# Fitting a nanobody to a T9SS sorting domain protein

The target is a T9SS type A sorting domain-containing protein from Bacteroidota, possibly a single domain of it: MHPYVKKLNATAVDGKLFITWTTHAGFSCQDIHIELSTDSINFTRKGTYFGLCGDTAEKDYSYLIEDPFLNTTNYIRLELGNFGYSYVISEDVIYVENDVIIVPHPVTNESNMIFSNPLREEISASFYNRNGKLIYQISTKEDRISLAEIPKKHGIIVYYLVGEGNLIFRGRLFLE

The starting binder is a nanobody of 112 residues: EVQLVESGGGLVQAGGSLRLSCVASGITFNLYAMAWYRQPPGNERDWVATIVGRRTFYADSVKGRFTVSRDNAKNTLYLQMNSLEPEDTATYYCWDYRRNIWGQGTLVTVSS

Backbone model:
């Protein structure tokens, strides 16, 4: 058990990290630094919680890191001034900003279209052949769409992702 | 210029409920990352609850009793407080993570 940090948690939200921790009572006044690493060895300071002072009771704290390391595991620790470091936890931060990713590539019956949908809005995906004919349409509130139902004929397919009143993305699929 | 104005505070009996509002003025875009804090009399400002996108997070002392929510159409953040205890007595503040601004606060007093 860490003598000063009772709990330490991190949650990835839309390419950001929300950090919470709980201190034991009697923690002296210190600035607490939140440090991140991609290798659990070399840590970078990503935030500072100023003036955390001792208290007669346990207290919960939170910090929002706007700029974690994207699309990788983030290792998180607190630097506690004269009290050293907390234990290390990890959280994967996966965020596809302003893009659509097709996995696996090249396109197969196992392929999915992966995109950002942090608010879980209804996303309508429409797929058109080269001549502008609609060949497939599906809606989802998730962050991905299976491409298994799209006819796997040779050619170019144009897609549009539309969410709640706005075009989100357009792009092309190259099949076979 | 963006301002946050809290409201809905007042005197309430222990076991009662209260809903706080935080209205953002001077903006036309959503309140993506927001928090509630509270400052008990004579004490430091304590974290209460946070909403980031659709995810919500709570301090242990309020978990299960308080609910944070947001109405983007009204530019309003809410805190629903149930099963209030005298220890919940404090001035409650909303906080905007992105703009680094606080509201002026609204006082909640919970009587035994």

The site lies mostly on the target's strands, taking in Thr11, Val13, Lys16, Phe18 and the run from Lys59 to Leu64, with loop residues such as Glu66, Leu119 and Arg120 around them. Numbering is sequential along each chain and follows no antibody scheme. All structures and binding effects here are computed, not measured.

Each variant is built on the running best and compared with it. Substitutions are always in the binder.

## The CDR loops against the target's strands

What happens with Tyr32Glu in CDR1 and Phe57Met in CDR2? The variant comes out far behind in the prediction, and its position on the target becomes uncertain. In the starting design, Tyr32 hydrogen-bonds to the target's Asp14 and leans on Lys16, while Phe57 covers the target's Thr11, Val13 and Phe18. Glutamate could be repelled by Asp14, and flexible methionine lacks a ring's flat face, but the two effects cannot be separated.

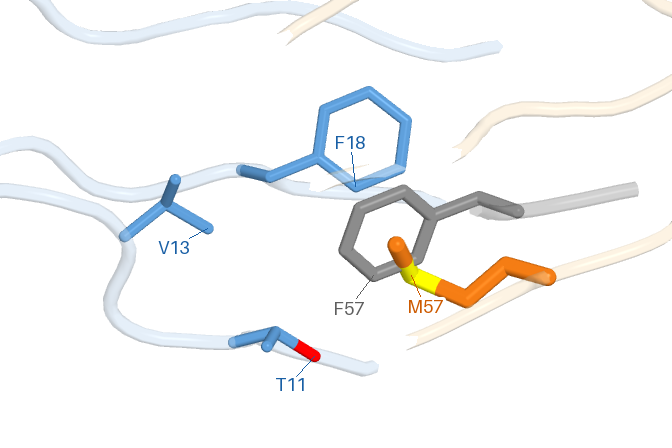
Phe57Met beside the target's Thr11, Val13 and Phe18, with the old side chain in gray, the new one in orange and target residues in blue. Here and below, any dashes link polar atoms that lie close in one sampled model; the text goes by what most predictions agree on, which may be fewer bonds.

How do Gly53Asn in CDR2 and Tyr97Arg in CDR3 fare? Together they rank lower. Gly53 only grazes the target's Asp14, whereas asparagine reaches Leu119. Arginine trades Tyr97's nonpolar contact with the target's Leu64 for a hydrogen bond to that residue's backbone. These new contacts do not explain the decline, and the starting design stays.

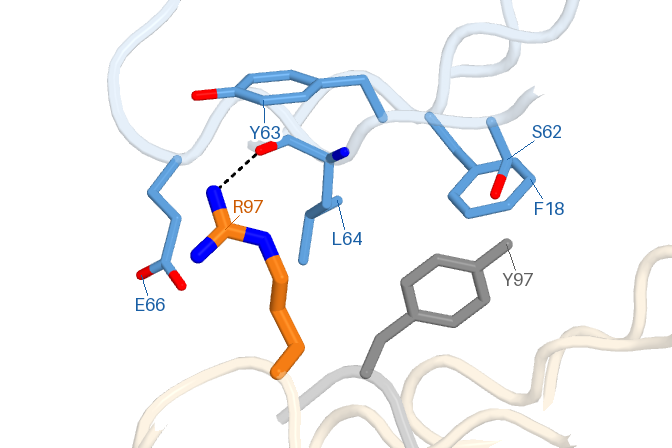
Tyr97Arg with the target's Phe18, Ser62, Tyr63, Leu64 and Glu66.

What about Leu31Asp in CDR1 with Ala59Pro in CDR2? This pair comes out ahead in the prediction, and both are carried forward. Neither residue at position 31 steadily contacts the target, and proline rests against the target's Asp60 as alanine does. Elsewhere, binder Trp47 picks up the target's Tyr61, while binder Val52 lets go of Leu64. Proline may stiffen the backbone, and aspartate may suit solvent better than leucine, though neither can take the credit alone.

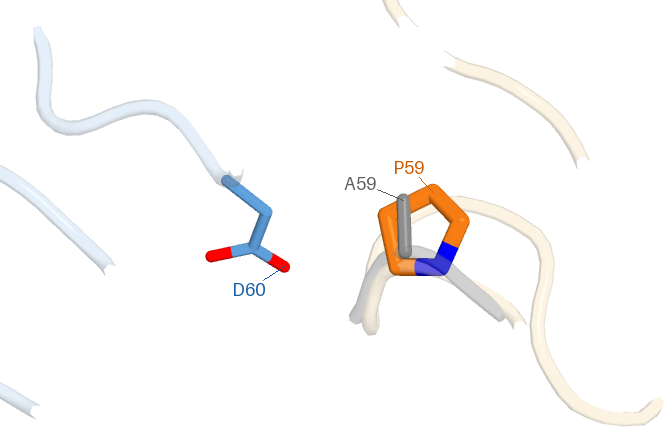
Ala59Pro next to the target's Asp60.

## Around the target's Lys16 and Leu64

What does Tyr32Gly do on its own? It ranks higher and joins the running best. In the design it replaces, Tyr32 no longer holds any steady target contact, and glycine merely brushes the target's Lys16. The contacts say little about the gain, but shedding an idle, bulky ring may let CDR1 settle more comfortably.

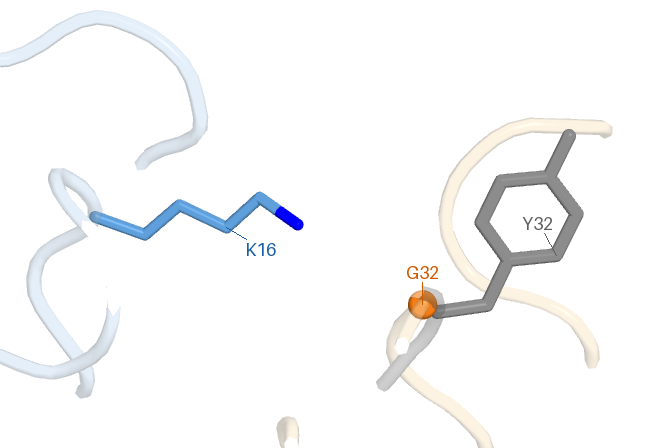
Tyr32Gly near the target's Lys16.

How does the binder take Gly53Ile with Tyr97Trp? The variant ranks far lower and is dropped, although its contacts look richer. Isoleucine meets the target's Asp14 and Leu119, and binder Arg54 also touches Leu119. Tryptophan extends from the target's Leu64 to Tyr63 and Glu66, hydrogen-bonding to the latter. One possible cost is strain, since glycine allows backbone angles that isoleucine resists. The larger ring could also be responsible.

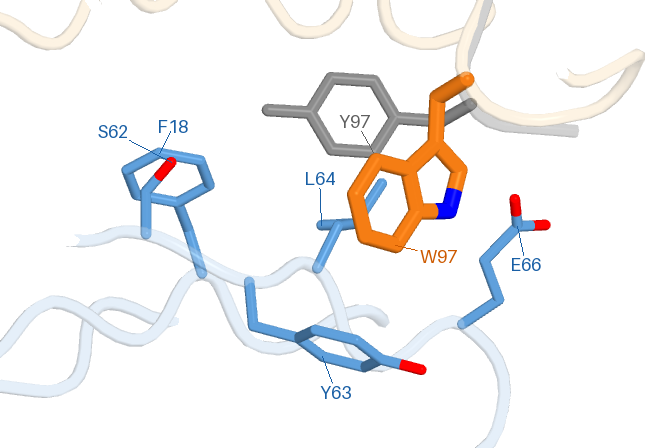
Tyr97Trp with the target's Phe18, Ser62, Tyr63, Leu64 and Glu66.

Where do Gly32Ile and Tyr97Gln lead? The prediction puts them ahead, and both enter the running best. Isoleucine sits against the target's Glu66, where glycine had only a faint contact with Lys16. Glutamine lies along the target's Tyr63 and Leu64 and hydrogen-bonds to the Leu64 backbone. Its slim, neutral amide seems suited to a strand with an available backbone group, though arginine's bond to the same residue shows that such a bond guarantees nothing.

The whole binder shifts, too. Its Ala33 meets the target's Leu64, and framework Tyr37 reaches the target's Tyr49 and bonds to the Ser62 backbone. Binder Asp46 gives up a salt bridge to the target's Lys59. Binder Asp60 loses a backbone hydrogen bond to the target's Asp60, but also escapes its like charge. The gain may come from this reseating as much as from either side chain.

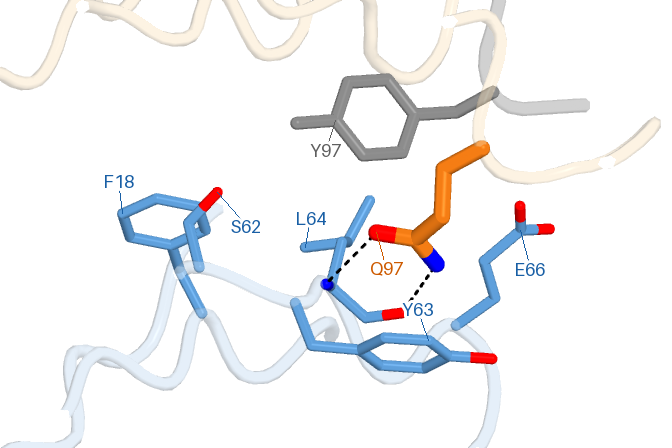
Tyr97Gln with the target's Phe18, Ser62, Tyr63, Leu64 and Glu66.

## CDR2 and the surface around Phe18

What follows from Phe57Thr with Arg98Tyr in CDR3? The variant falls far behind in the prediction, with no reliable placement on the target. In the running best, Phe57 still spans the target's Thr11, Val13 and Phe18, and Arg98 forms a salt bridge with Glu66. Threonine is probably too short to cover that patch, and tyrosine has no charge for the bridge. Either loss could matter.

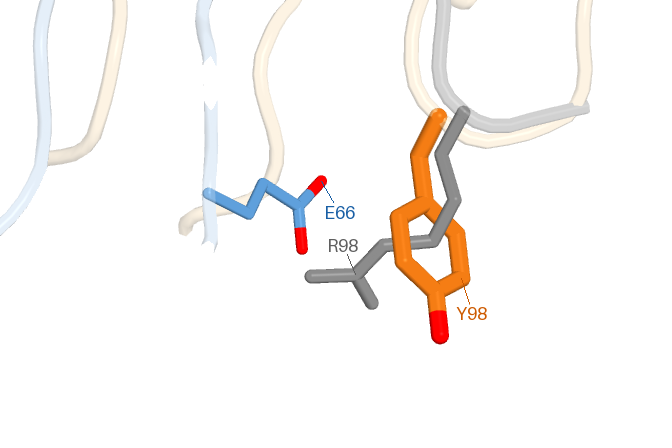
Arg98Tyr near the target's Glu66, with the variant laid onto the earlier design's pose.

What does Phe57Leu do alone? It ranks far lower. Leucine keeps the target's Phe18 but loses Thr11 and Val13. Binder Thr50 also loses its hydrogen bond to the target's Ser62. In the framework, Glu44 leaves the target's Asp55 while Asn43 gains Lys59. Being hydrophobic is apparently not enough at position 57: the patch seems to need the reach of a ring.

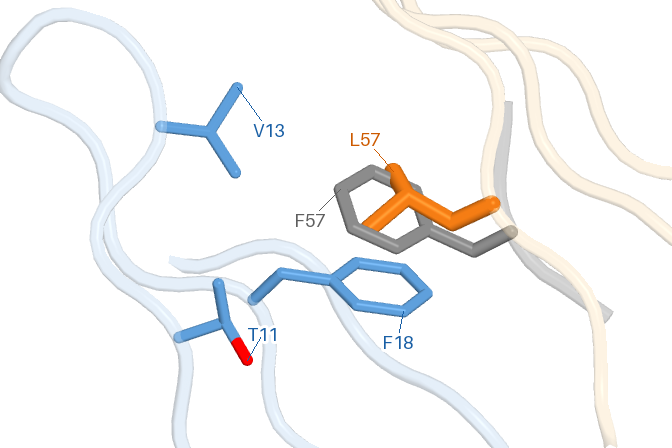
Phe57Leu against the target's Thr11, Val13 and Phe18.

How do Arg55Met in CDR2 and Gln97Arg work out? They come out far behind, and the prediction cannot settle on a binding mode. Arg55 rests on the target's Val13 but lies near the similarly charged Arg120, a repulsion methionine should remove. Arginine at 97, meanwhile, puts a longer, charged group where glutamine fits against the target's Tyr63 and Leu64. Both variants with Arg97 have ranked lower, though each carries a second change.

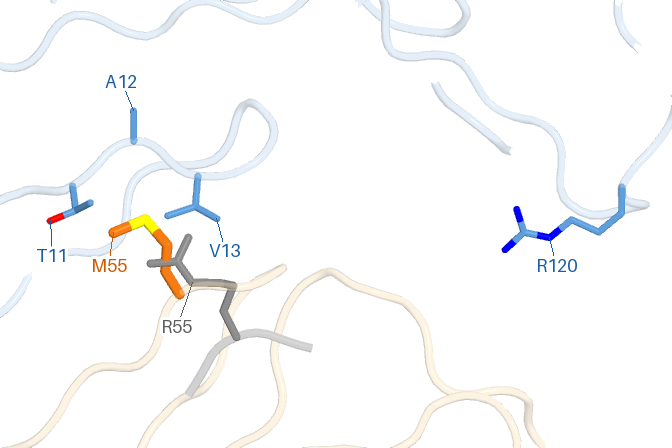
Arg55Met with the target's Thr11, Ala12, Val13 and Arg120.

What if Arg54Ile accompanies Phe57Leu in CDR2? This variant also ranks far lower. Arg54 lies against the target's Leu119, while isoleucine just skims Arg120. Leu57 again retains only the target's Phe18, and the bond from binder Thr50 to Ser62 again disappears. Phe57Leu does comparable damage alone, so little can be concluded about position 54.

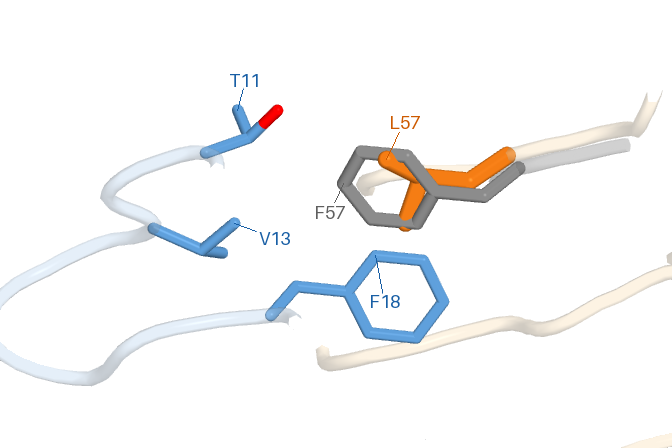
Phe57Leu with the target's Thr11, Val13 and Phe18.

What is the effect of Thr50Leu, also in CDR2? The prediction places it far behind and yields no dependable complex. Thr50 both touches the target's Phe18 and hydrogen-bonds to Ser62. Leucine is larger and has no hydroxyl, so it probably crowds the spot while leaving the serine without that partner.

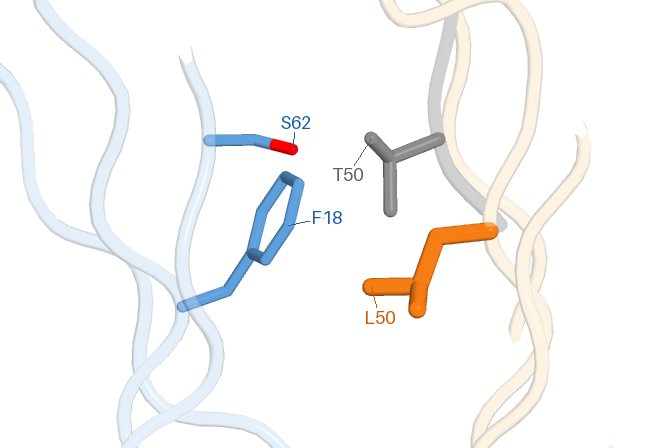
Thr50Leu beside the target's Phe18 and Ser62.

## The Glu66 edge and the Phe18 patch

What does Arg98Lys change? It ranks about level, and the running best keeps arginine. Lysine preserves the positive charge, yet the salt bridge to the target's Glu66 disappears and no steady contact replaces it. The bridge may be worth little, as often happens when water competes for both charges.

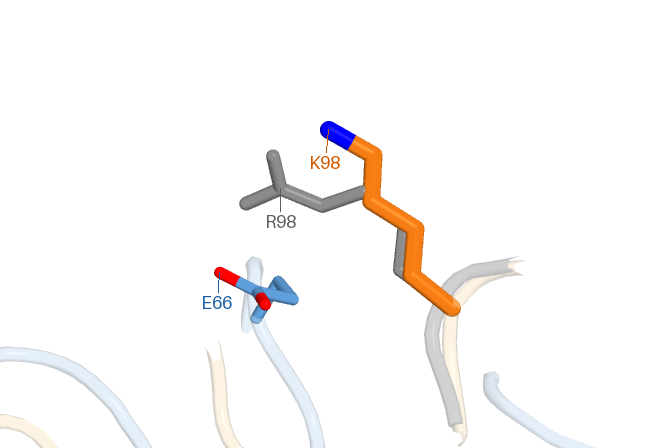
Arg98Lys near the target's Glu66.

How do Asp31Leu and Ile32Phe fare in CDR1? The pair comes out behind in the prediction. Position 31 stays clear of the target, while phenylalanine contacts the target's Lys16 in place of isoleucine's Glu66. Binder Arg54 gains a hydrogen bond to the target's Leu119 backbone and a contact with Arg120, but these do not compensate. The result fits a preference for a polar residue at 31 or for no ring at 32, without telling them apart.

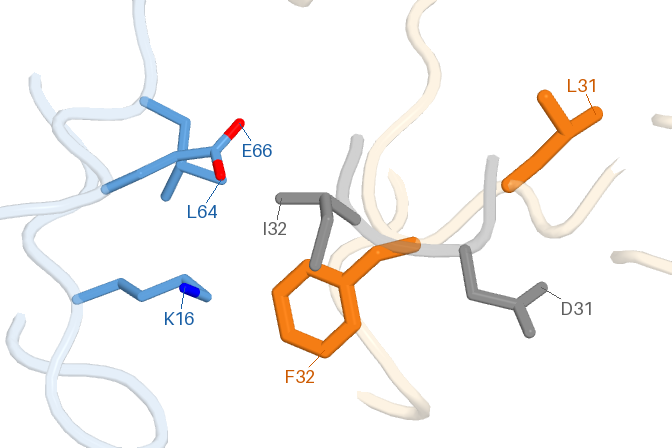
Ile32Phe and Asp31Leu, with the target's Lys16, Leu64 and Glu66.

What about Ala33Arg in CDR1 with Pro59Gly in CDR2? The variant ranks far lower, and its docking is uncertain. Ala33 sits against the target's Leu64, where a long, charged side chain may not fit. Pro59 now only grazes the target's Asp60, but glycine would remove its restraint on the backbone. Crowding, loosening or both could be the cause.

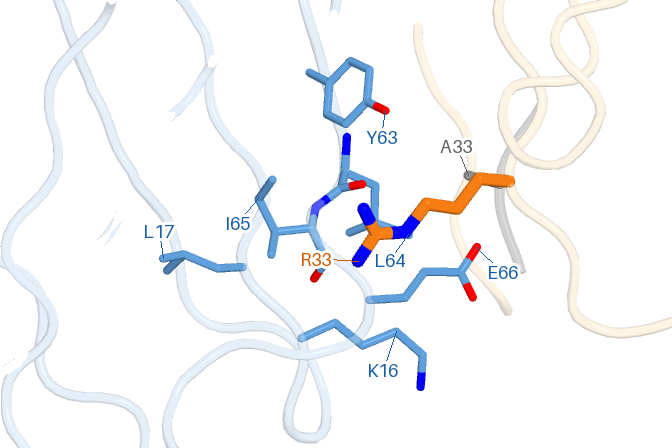
Ala33Arg among the target's Lys16, Leu17, Tyr63, Leu64, Ile65 and Glu66, with the variant laid onto the earlier design's pose.

How does Phe57Val do by itself? It lands far behind in the prediction, without a trustworthy bound arrangement. Valine is even shorter than leucine and presumably cannot stretch across the target's Thr11, Val13 and Phe18 as the ring does.

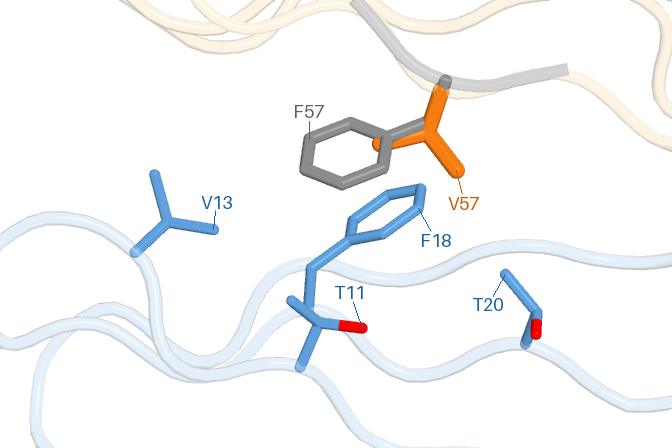
Phe57Val with the target's Thr11, Val13, Phe18 and Thr20, the variant laid onto the earlier design's pose.

What happens with Arg98Ser? The ranking is essentially unchanged, and arginine stays. Serine loses the bridge to the target's Glu66 and has no lasting contact of its own. Together with the lysine result, this suggests that position 98 needs neither length nor charge.

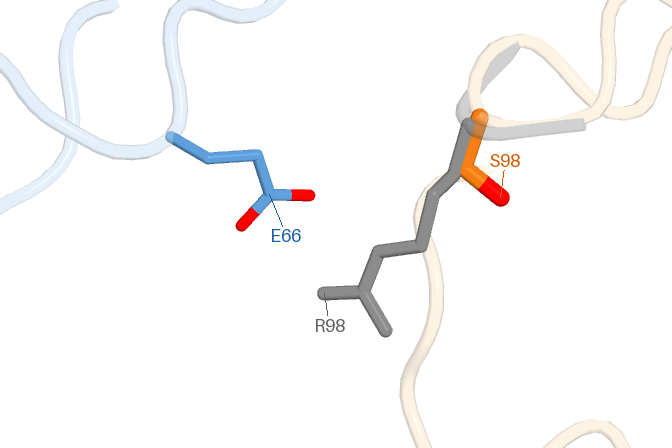
Arg98Ser near the target's Glu66.

Where does Phe57Ile with Arg98Lys land? It ranks far lower, and no credible complex emerges. The substitutions replace the ring over the target's Thr11, Val13 and Phe18 and the arginine paired with Glu66. Because Arg98Lys alone is neutral, isoleucine is the likely cause, its branched shape being a poor substitute for a flat ring.

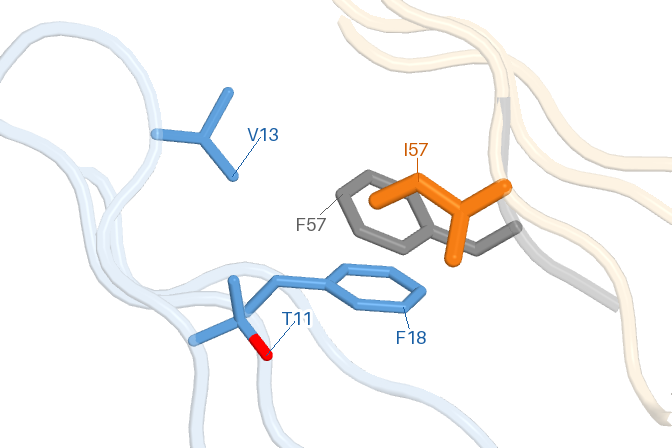
Phe57Ile with the target's Thr11, Val13 and Phe18.

What comes of Ile32Tyr with Phe57Leu? The prediction leaves it far behind, with the binder's placement unresolved. Tyrosine restores the starting ring where isoleucine meets the target's Glu66, and leucine replaces the ring covering Thr11, Val13 and Phe18. Phe57Leu alone causes a large drop, so any added cost of tyrosine is unclear.

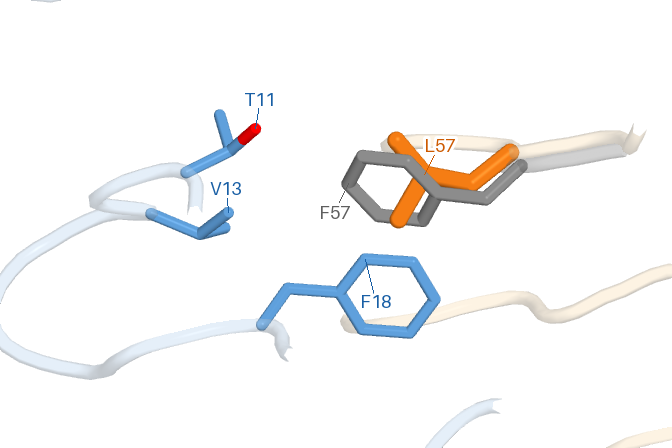
Phe57Leu over the target's Thr11, Val13 and Phe18.

## What this target wants

The best design overall carries Leu31Asp, Tyr32Ile, Ala59Pro and Tyr97Gln. It ranks far higher than the start, with a confidently predicted interface. Its sequence is: EVQLVESGGGLVQAGGSLRLSCVASGITFNDIAMAWYRQPPGNERDWVATIVGRRTFYPDSVKGRFTVSRDNAKNTLYLQMNSLEPEDTATYYCWDQRRNIWGQGTLVTVSS

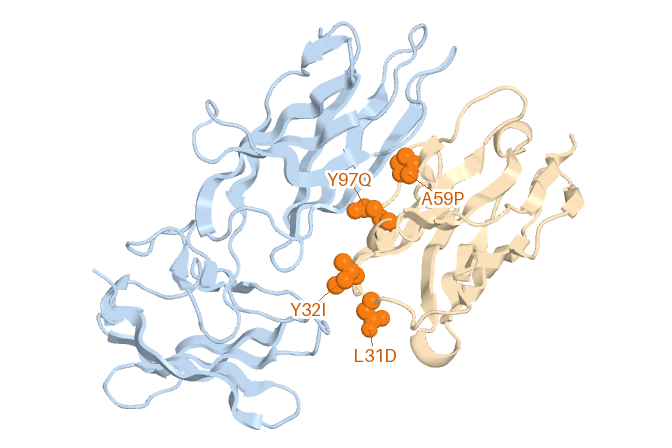
The final complex, with the target in pale blue, the binder in pale orange and side chains that differ from the start as orange spheres.

The predictions most clearly favor keeping two CDR2 residues: aromatic Phe57 across the target's Thr11, Val13 and Phe18, and small, hydroxyl-bearing Thr50 between Phe18 and Ser62. Binder Val52, Arg54 and Arg55 extend this contact over the target's Val13, Leu64 and Leu119.

Along the target's Tyr63, Leu64 and Glu66, the favored combination is small Ala33, aliphatic Ile32 and a neutral Gln97 that bonds to the backbone. Asp31 and Pro59 are favored as a pair, while position 98 tolerates lysine or serine.

Much of the modelled interface rests on residues that were never varied. Framework Trp47 spreads over the target's Phe18, Thr20 and Asp60 to Ser62, while framework Tyr37 and CDR3 Trp95 meet the target's Tyr49. Binder Asn43, Glu44 and Asp46 engage the target between Leu52 and Asp60, and binder Asp60 pairs with Lys7.

The predictions argue against smaller aliphatic residues at 57 and leucine at 50. Less firmly, because the evidence comes mostly from paired substitutions, they discourage rings at 32, arginine at 33, larger residues in place of Gly53, glycine at 59, and arginine or tryptophan at 97.